Client: How does an antibody grip a surface that mixes greasy side chains with charges that are costly to strip of water? My target is a bacterial damage-inducible protein.

Target: MRSIRYSTKFKKNLELMIRRGKDVETIKVVIAALAEGRMLDRKYKDHALTGNFVGFRDCHIEPDWILIYRIEDEILYLEKTGTHSDLFR

Starting Fv: VH: QVQLQQSGPRLVRPSQTLSLTCAISGDSITKALRYWSWIRQSPSRGLEWLGRTAVFSPQYNYYAVSVKSRITVNPDTSRNQFTLQLNSVTPEDTALYYCARELRLSIDDTVFDYWGQGTLVTVSS VL: QSALTQPASVSGSPGQSITISCTGTSSNIGSHDGVSWYQQHPDKAPKVLLYDVSKRASGVSSRFSGSKSGNTASLTISGLQAEDQADYHCSSFTIVVYTVFGGGTKLTVL

Predicted complex (target, then binder):
């Protein structure tokens, strides 16, 4: 199982989604799967990012709820989460 | 007041399944911000969290890596209770088993604020 | 081995203060304030003392206090009394679904 790291920024991203009425258990299931090294269900559309974001991955907790993460040296880094608008504006 | 009442057999033979039940009064298993957990205690390992059920939508179960291949925690919402099933037990599973309410205080903080009375389960021939 | 490290035992005299340590890693205690402490008398279930590092549960004496520095959380009991003789357990929770406990500390009041 991978160790998990996340910043105050990520925590604030997630708290915003919860205040908007999102169910935190939905993202925790995905985080647990990633930490255990399990493949995500296809519905999460998990994929590697390219270009300036090489090394990061994008998955969709829900259609407009994105988790940006990376895995390095058996550590799962939770980088950002939010809607497409939150993360790419 | 929230109370957790445990029941189940105290002697289980090796290779069989250990099953325990925790009945909840003074609270509802379906209420938000609650996990319902099983914890065991032995002289050699101290307290060991085994797993929890989160009866949110959808329902989720979370298990300690050490037991996840053998454990199931099942909620029974109609009876306001939850169960532990631990398969293929060995004498190393001999322990005092507790159920507990695990209150979610934040995204990364919980507390076990109510505990069952404990059930000493012996795994022996 | 326990994920959180506690001393196996500590002792103190009535009226004194003692501190019990709980050392984890940057992935649990070092990363957030999800640290709780439980008191357990012989033949009893654990009872919560502190949560969120330093917040006292309802009905818990102000003689019990908590703090955290780096990867180490601490429980301090001031004005030791005979009834404080018990086992003390720390726990940590992360955004991942794990809860981990320390190995426990037996407090003897001499």

Consultant: It has to balance packing against polar pairing. All structures and effects here are inferred from computation, not measured. Numbering is sequential along each chain; H: and L: mark the antibody's heavy and light chains, and target residues have no prefix.

Client: How would you classify the effect of H:Y35D with L:V96Y?

Consultant: Predicted binding is greatly decreased. In the parent, meaning the best design so far, H:Y35 hydrogen-bonds to E25 and K28, while L:V96 rests against I4 and I31. The variant has no reliable pose. Aspartate may repel E25, or tyrosine may crowd the valine's spot.

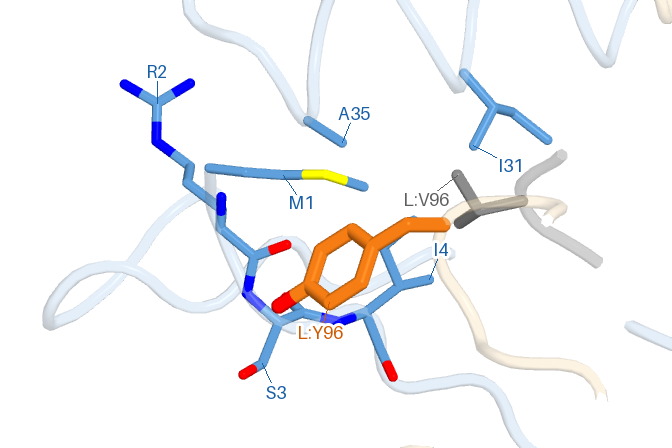
L:V96Y is overlaid on the parent's pose near I4 and I31, with the old side chain gray, the new orange and target residues blue. Here and below, any dashes link polar atoms that lie close in one sampled model; the text follows the consensus of the predictions, so the two can differ.

Client: Do H:Y60R and H:D108S raise, lower or preserve binding?

Consultant: They lower it, by prediction. The parent's H:Y60 lies against E25 and V29, and H:D108 hydrogen-bonds to Y6 and pairs with K11. This variant cannot be placed confidently, so contacts cannot apportion the blame.

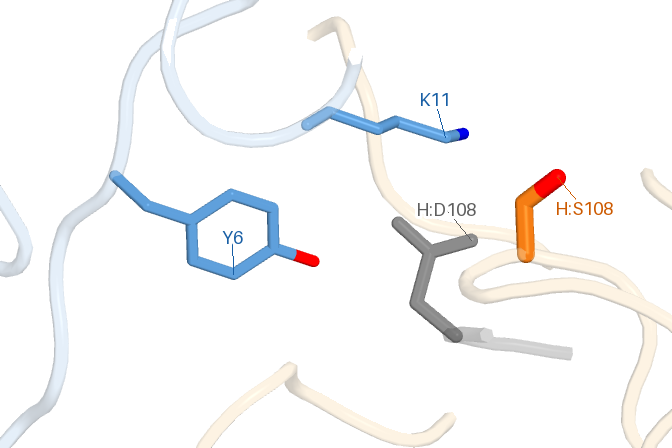
H:D108S is overlaid on the parent's pose beside Y6 and K11.

Client: How's binding affected by H:S57K with H:R104Y?

Consultant: Very positively in the model, and this becomes the parent. In CDR-H3, H:104 trades a salt bridge with E25 for packing against V24 and K28, while H:57 loses its faint touch on D23. The pose shifts, parting H:K68 from E36 and R38. An aromatic ring plausibly suits valine and lysine's hydrocarbon stem, though neither replacement is isolated.

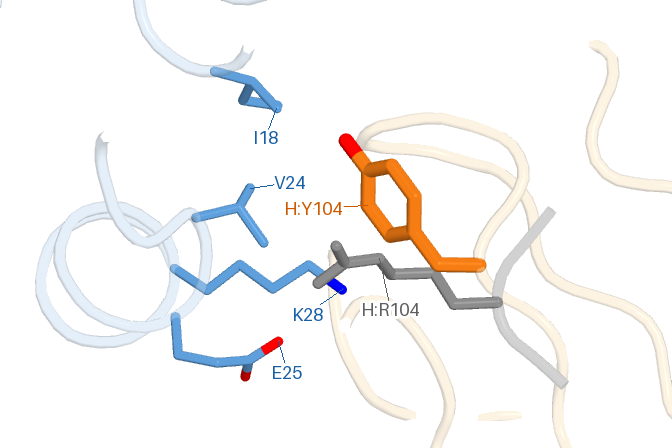
H:R104Y is shown with I18, V24, E25 and K28.

Client: How does L:I95G compare with that parent?

Consultant: It probably outperforms it, and is carried forward. In the shifted pose, this CDR-L3 isoleucine contacts M1, I4, A35 and E36. Glycine only grazes M1, I4 and Y6, while L:H32 gains packing against Y6. Removing bulk may let neighbouring loops settle.

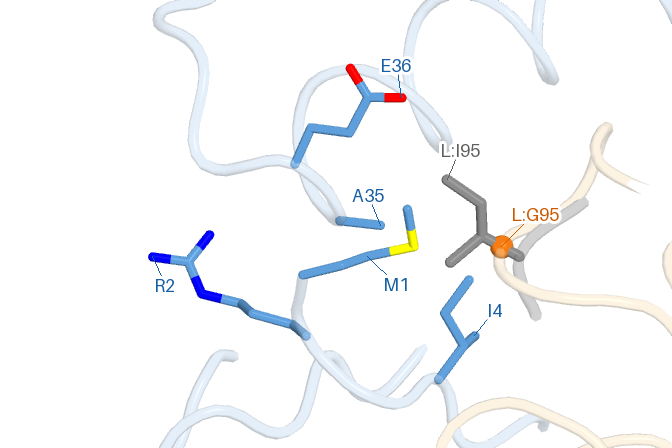
L:I95G is shown with M1, I4, A35 and E36.

Client: Can H:L33Y with L:S26E out-bind the parent?

Consultant: No, it is predicted to fall far short. H:33 contacts I18 either way, and L:E26 gains a salt bridge to R5, but L:H32 and L:V96 both lose their packing against Y6. That loss may outweigh the new charge pair.

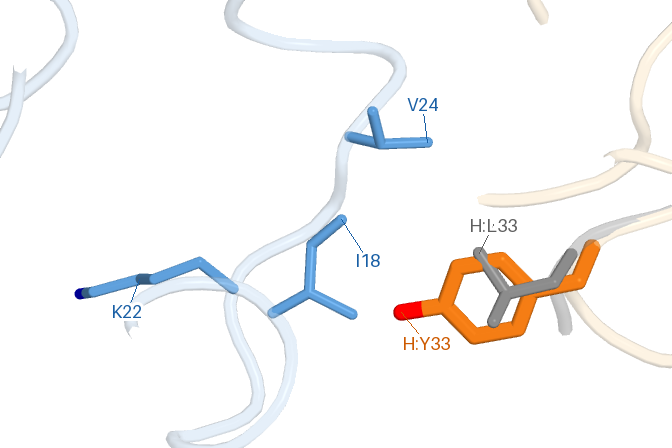
H:L33Y is shown with I18, K22 and V24.

Client: How would you classify H:Y35E with L:G95N?

Consultant: Computed binding is sharply decreased. L:N95 adds contact with M1 and a hydrogen bond to E36, but H:35 exchanges its hydrogen bonds to E25 and K28 for a negative charge beside E25. Repulsion is a likely contributor.

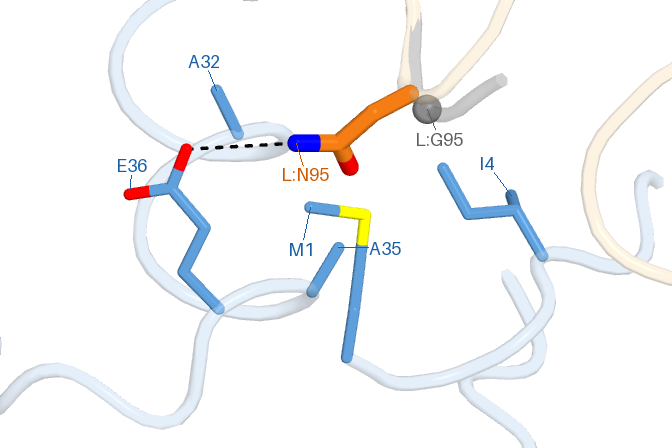
L:G95N is shown with M1, I4 and E36.

Client: What do H:I107A and L:V97E do to binding?

Consultant: They are expected to lower it greatly, and no dependable pose emerges. The parent's H:I107 nestles among Y6, L14, K28 and I31, while L:V97 just brushes K28. Alanine probably underfills that hydrophobic patch, and glutamate may add a cost for shedding water.

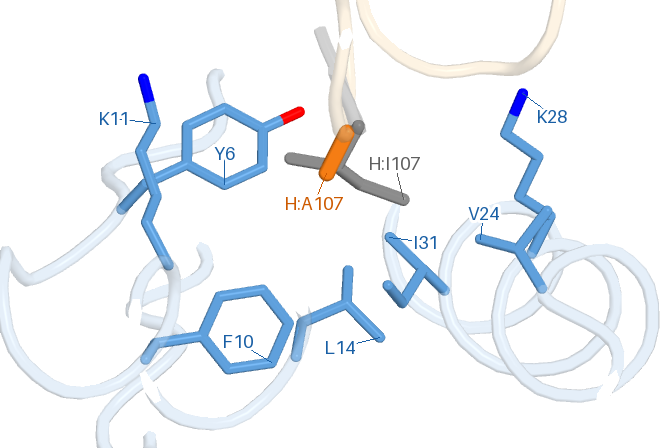
H:I107A is overlaid on the parent's pose among Y6, L14, K28 and I31.

Client: How's binding affected by H:Y35E with L:H32Y?

Consultant: Very negatively, in the prediction. L:Y32 keeps the Y6 contact and adds packing and a backbone hydrogen bond at I4. H:E35 now pairs with K28 but still sits near E25. Tyrosine's neutral hydroxyl can serve both charges, whereas a carboxylate suits only one.

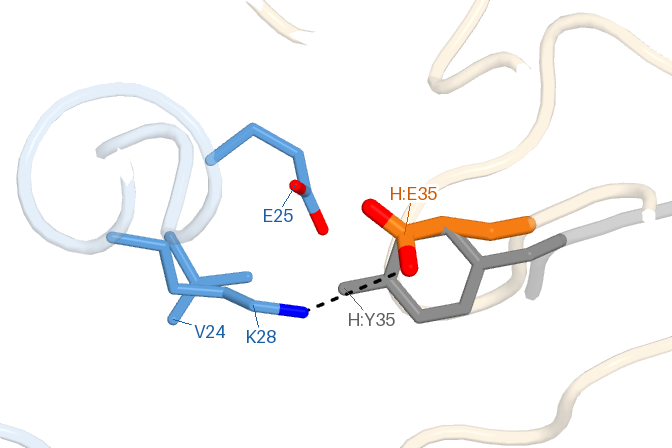
H:Y35E is shown with V24, E25 and K28.

Client: Evaluate H:Y35V with L:V96E against the parent.

Consultant: It probably underperforms by a wide margin, with no trustworthy pose. Valine cannot make H:Y35's hydrogen bonds, and glutamate puts charge where L:V96 meets Y6, K28, I31 and A32, a largely nonpolar patch. Either could be responsible.

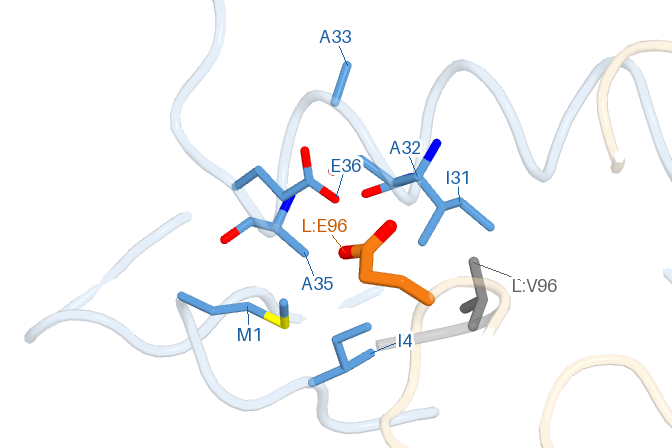
L:V96E is overlaid on the parent's pose near I4, I31 and A32.

Client: Can H:L105I out-bind the parent?

Consultant: No, the prediction is a tie, so the parent stays. Neither side chain makes lasting contact with the target, which fits an exchange of isomers mattering little.

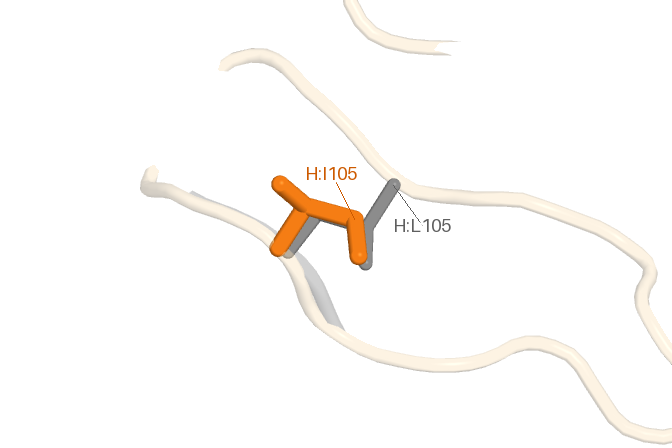
H:L105I is shown with no target residue close enough to draw.

Client: How would you classify H:Y60R alone?

Consultant: Predicted binding is decreased. Arginine keeps tyrosine's contact with E25 but loses V29 and forms no salt bridge. A long, charged side chain may be awkward here, despite the nearby acid.

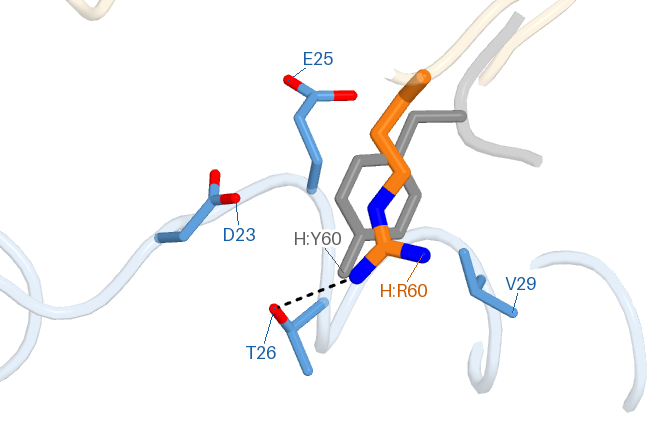
H:Y60R is shown with D23, E25, T26 and V29.

Client: Do H:Y60S and H:D108R raise, lower or preserve binding?

Consultant: They roughly preserve it in the model, and are not kept. H:S60 only skims E25 and V29, while H:R108 stays against Y6 but turns the K11 salt bridge into a meeting of like charges. New contacts from H:K57 to E25 and T26 may compensate. Neither original side chain looks indispensable.

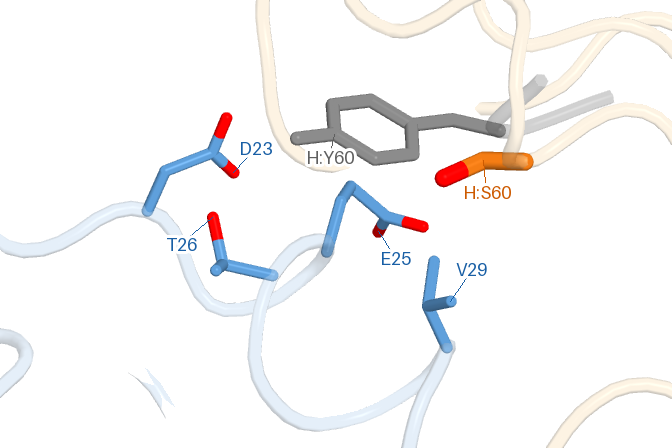
H:Y60S is shown with D23, E25, T26 and V29.

Client: How's binding affected by H:I107V with L:S31R?

Consultant: Negatively, as modelled. Valine retains Y6, L14 and K28 but no longer reaches I31, while L:31 goes from glancing contacts to leaning on R5. Isoleucine's extra carbon may matter, although the arginine could share the blame.

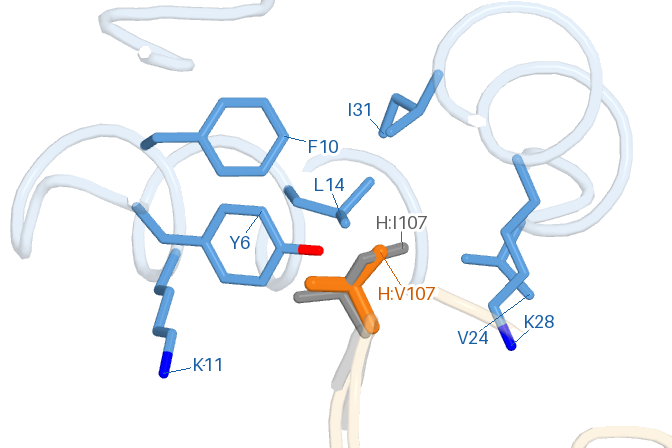
H:I107V is shown with Y6, L14, K28 and I31.

Client: How does H:Y35P compare with the parent?

Consultant: It probably underperforms. Proline scarcely reaches E25 and gives up both hydrogen bonds. H:R52 picks up a salt bridge to E25, apparently without making good the loss.

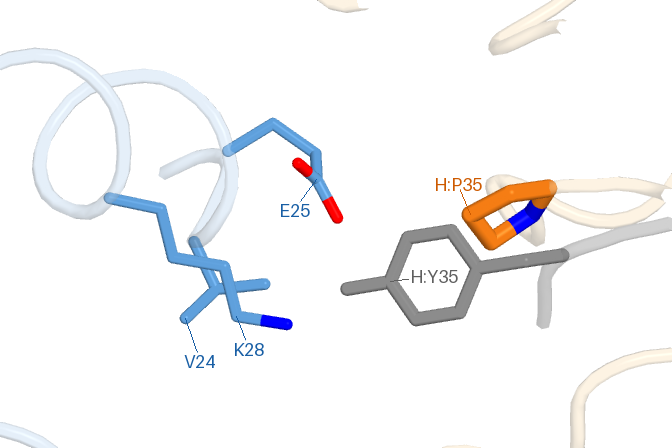
H:Y35P is shown with V24, E25 and K28.

Client: Can H:P58R with L:F93L out-bind the parent?

Consultant: Yes, it is predicted to, and it becomes the parent. Neither old residue has a steady hold on the target; H:R58 merely grazes D23, and L:L93 stays clear. The gains lie nearby in CDR-H2: H:F56 meets D23, H:K57 hydrogen-bonds to the G21 backbone, and H:Y60 to T26. Removing proline may relax that loop, but the light-chain replacement could also contribute.

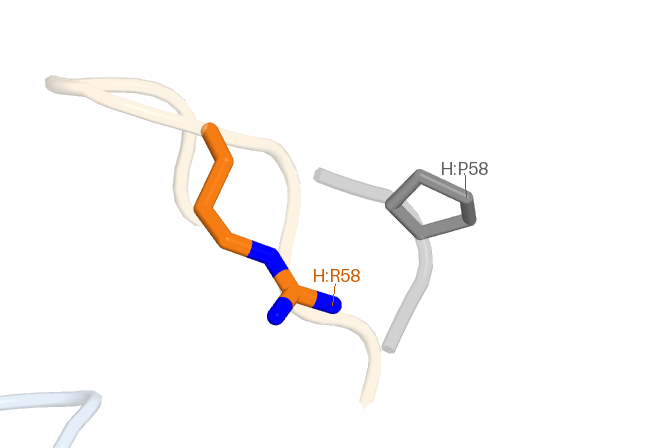
H:P58R is shown with the old binder overlaid on the new pose and no target residue close enough to draw.

Client: How would you classify L:S26N with L:S31P?

Consultant: Expected binding is essentially unchanged, so the parent stays. The serines' hydrogen bonds to S3 and the I4 backbone disappear, but L:P31 settles against R5 and L:H32 bonds to the Y6 backbone. This edge seems to accept alternative contacts.

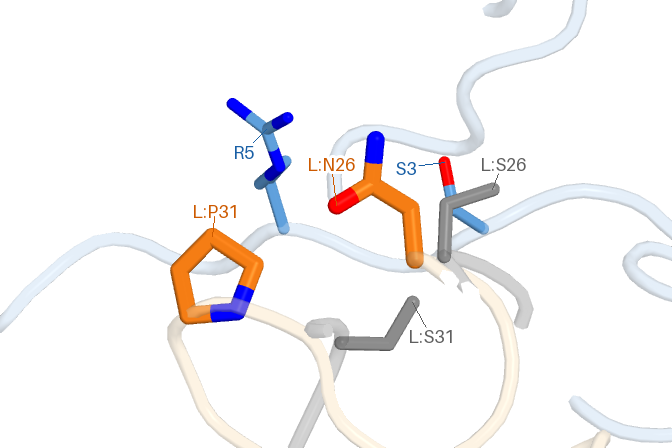
L:S31P and L:S26N are shown near S3 and R5, with the old binder overlaid on the new pose.

Client: What do L:S31D and L:V35I do to binding?

Consultant: They roughly preserve it, by prediction, and are not carried forward. L:31 swaps its hydrogen bond to the I4 backbone for a salt bridge with R5, while L:35 remains out of contact. H:D108 loses its pairing with K11, so gains and losses may cancel.

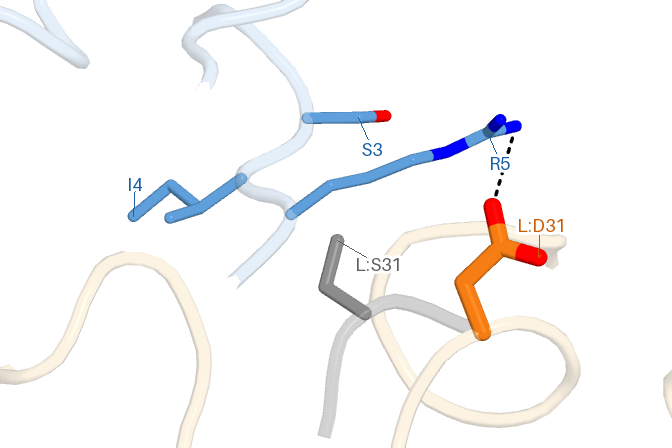
L:S31D is shown with S3, I4 and R5.

Client: How's binding affected by H:Y104E with L:V97Y?

Consultant: Negatively, in the model. L:Y97 keeps valine's contacts with K28 and A32 and adds hydrogen bonds to the K28 and V29 backbone. H:104, however, gives up packing against I18, V24 and K28 for a K28 salt bridge close to E25. As at H:35, an acid seems poorly suited to these neighbouring opposite charges.

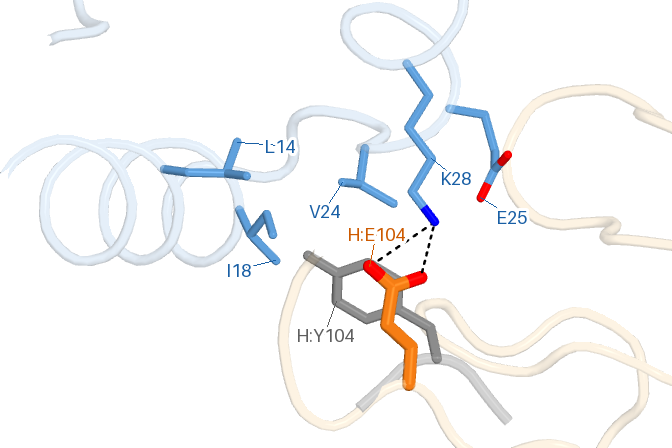
H:Y104E is shown with I18, V24, E25 and K28.

Client: Which design ranks highest overall?

Consultant: The one carrying H:S57K, H:P58R, H:R104Y, L:F93L and L:I95G. It is predicted to bind far better than the start, with a confidently modelled interface.

Its sequence: VH: QVQLQQSGPRLVRPSQTLSLTCAISGDSITKALRYWSWIRQSPSRGLEWLGRTAVFKRQYNYYAVSVKSRITVNPDTSRNQFTLQLNSVTPEDTALYYCARELYLSIDDTVFDYWGQGTLVTVSS VL: QSALTQPASVSGSPGQSITISCTGTSSNIGSHDGVSWYQQHPDKAPKVLLYDVSKRASGVSSRFSGSKSGNTASLTISGLQAEDQADYHCSSLTGVVYTVFGGGTKLTVL

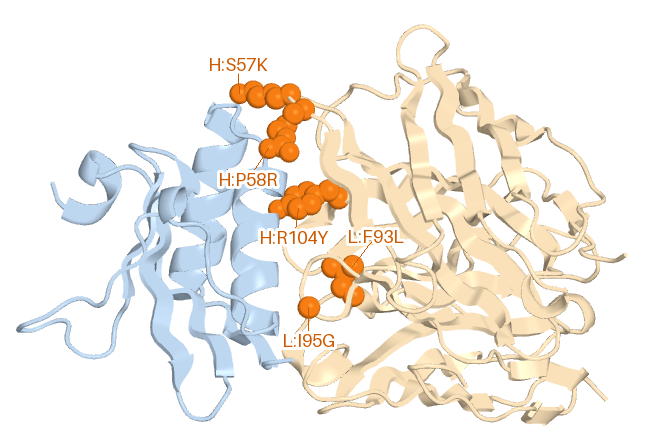
The whole complex is shown with the target pale blue, the binder pale orange and side chains that differ from the start as orange spheres.

Client: So what does this target want from a binder?

Consultant: The predictions favor neutral aromatics around E25 and K28: tyrosine at H:35 to hydrogen-bond to both, and tyrosine at H:104 to cover I18, V24 and K28. They favor hydrophobic packing alongside, with isoleucine at H:107 against Y6, F10 and L14, and valine at L:96 against Y6, I31 and A32. Glycine is preferred at L:95. The preferences at H:104, H:107 and L:96 rest on paired replacements, so they are less certain.

H:105, H:108 and L:31 appear more tolerant. Avoid acids at H:35, H:104 and L:96, arginine at H:60, and shorter side chains at H:107. On this surface, the predictions give no reason to trade good packing for an extra salt bridge.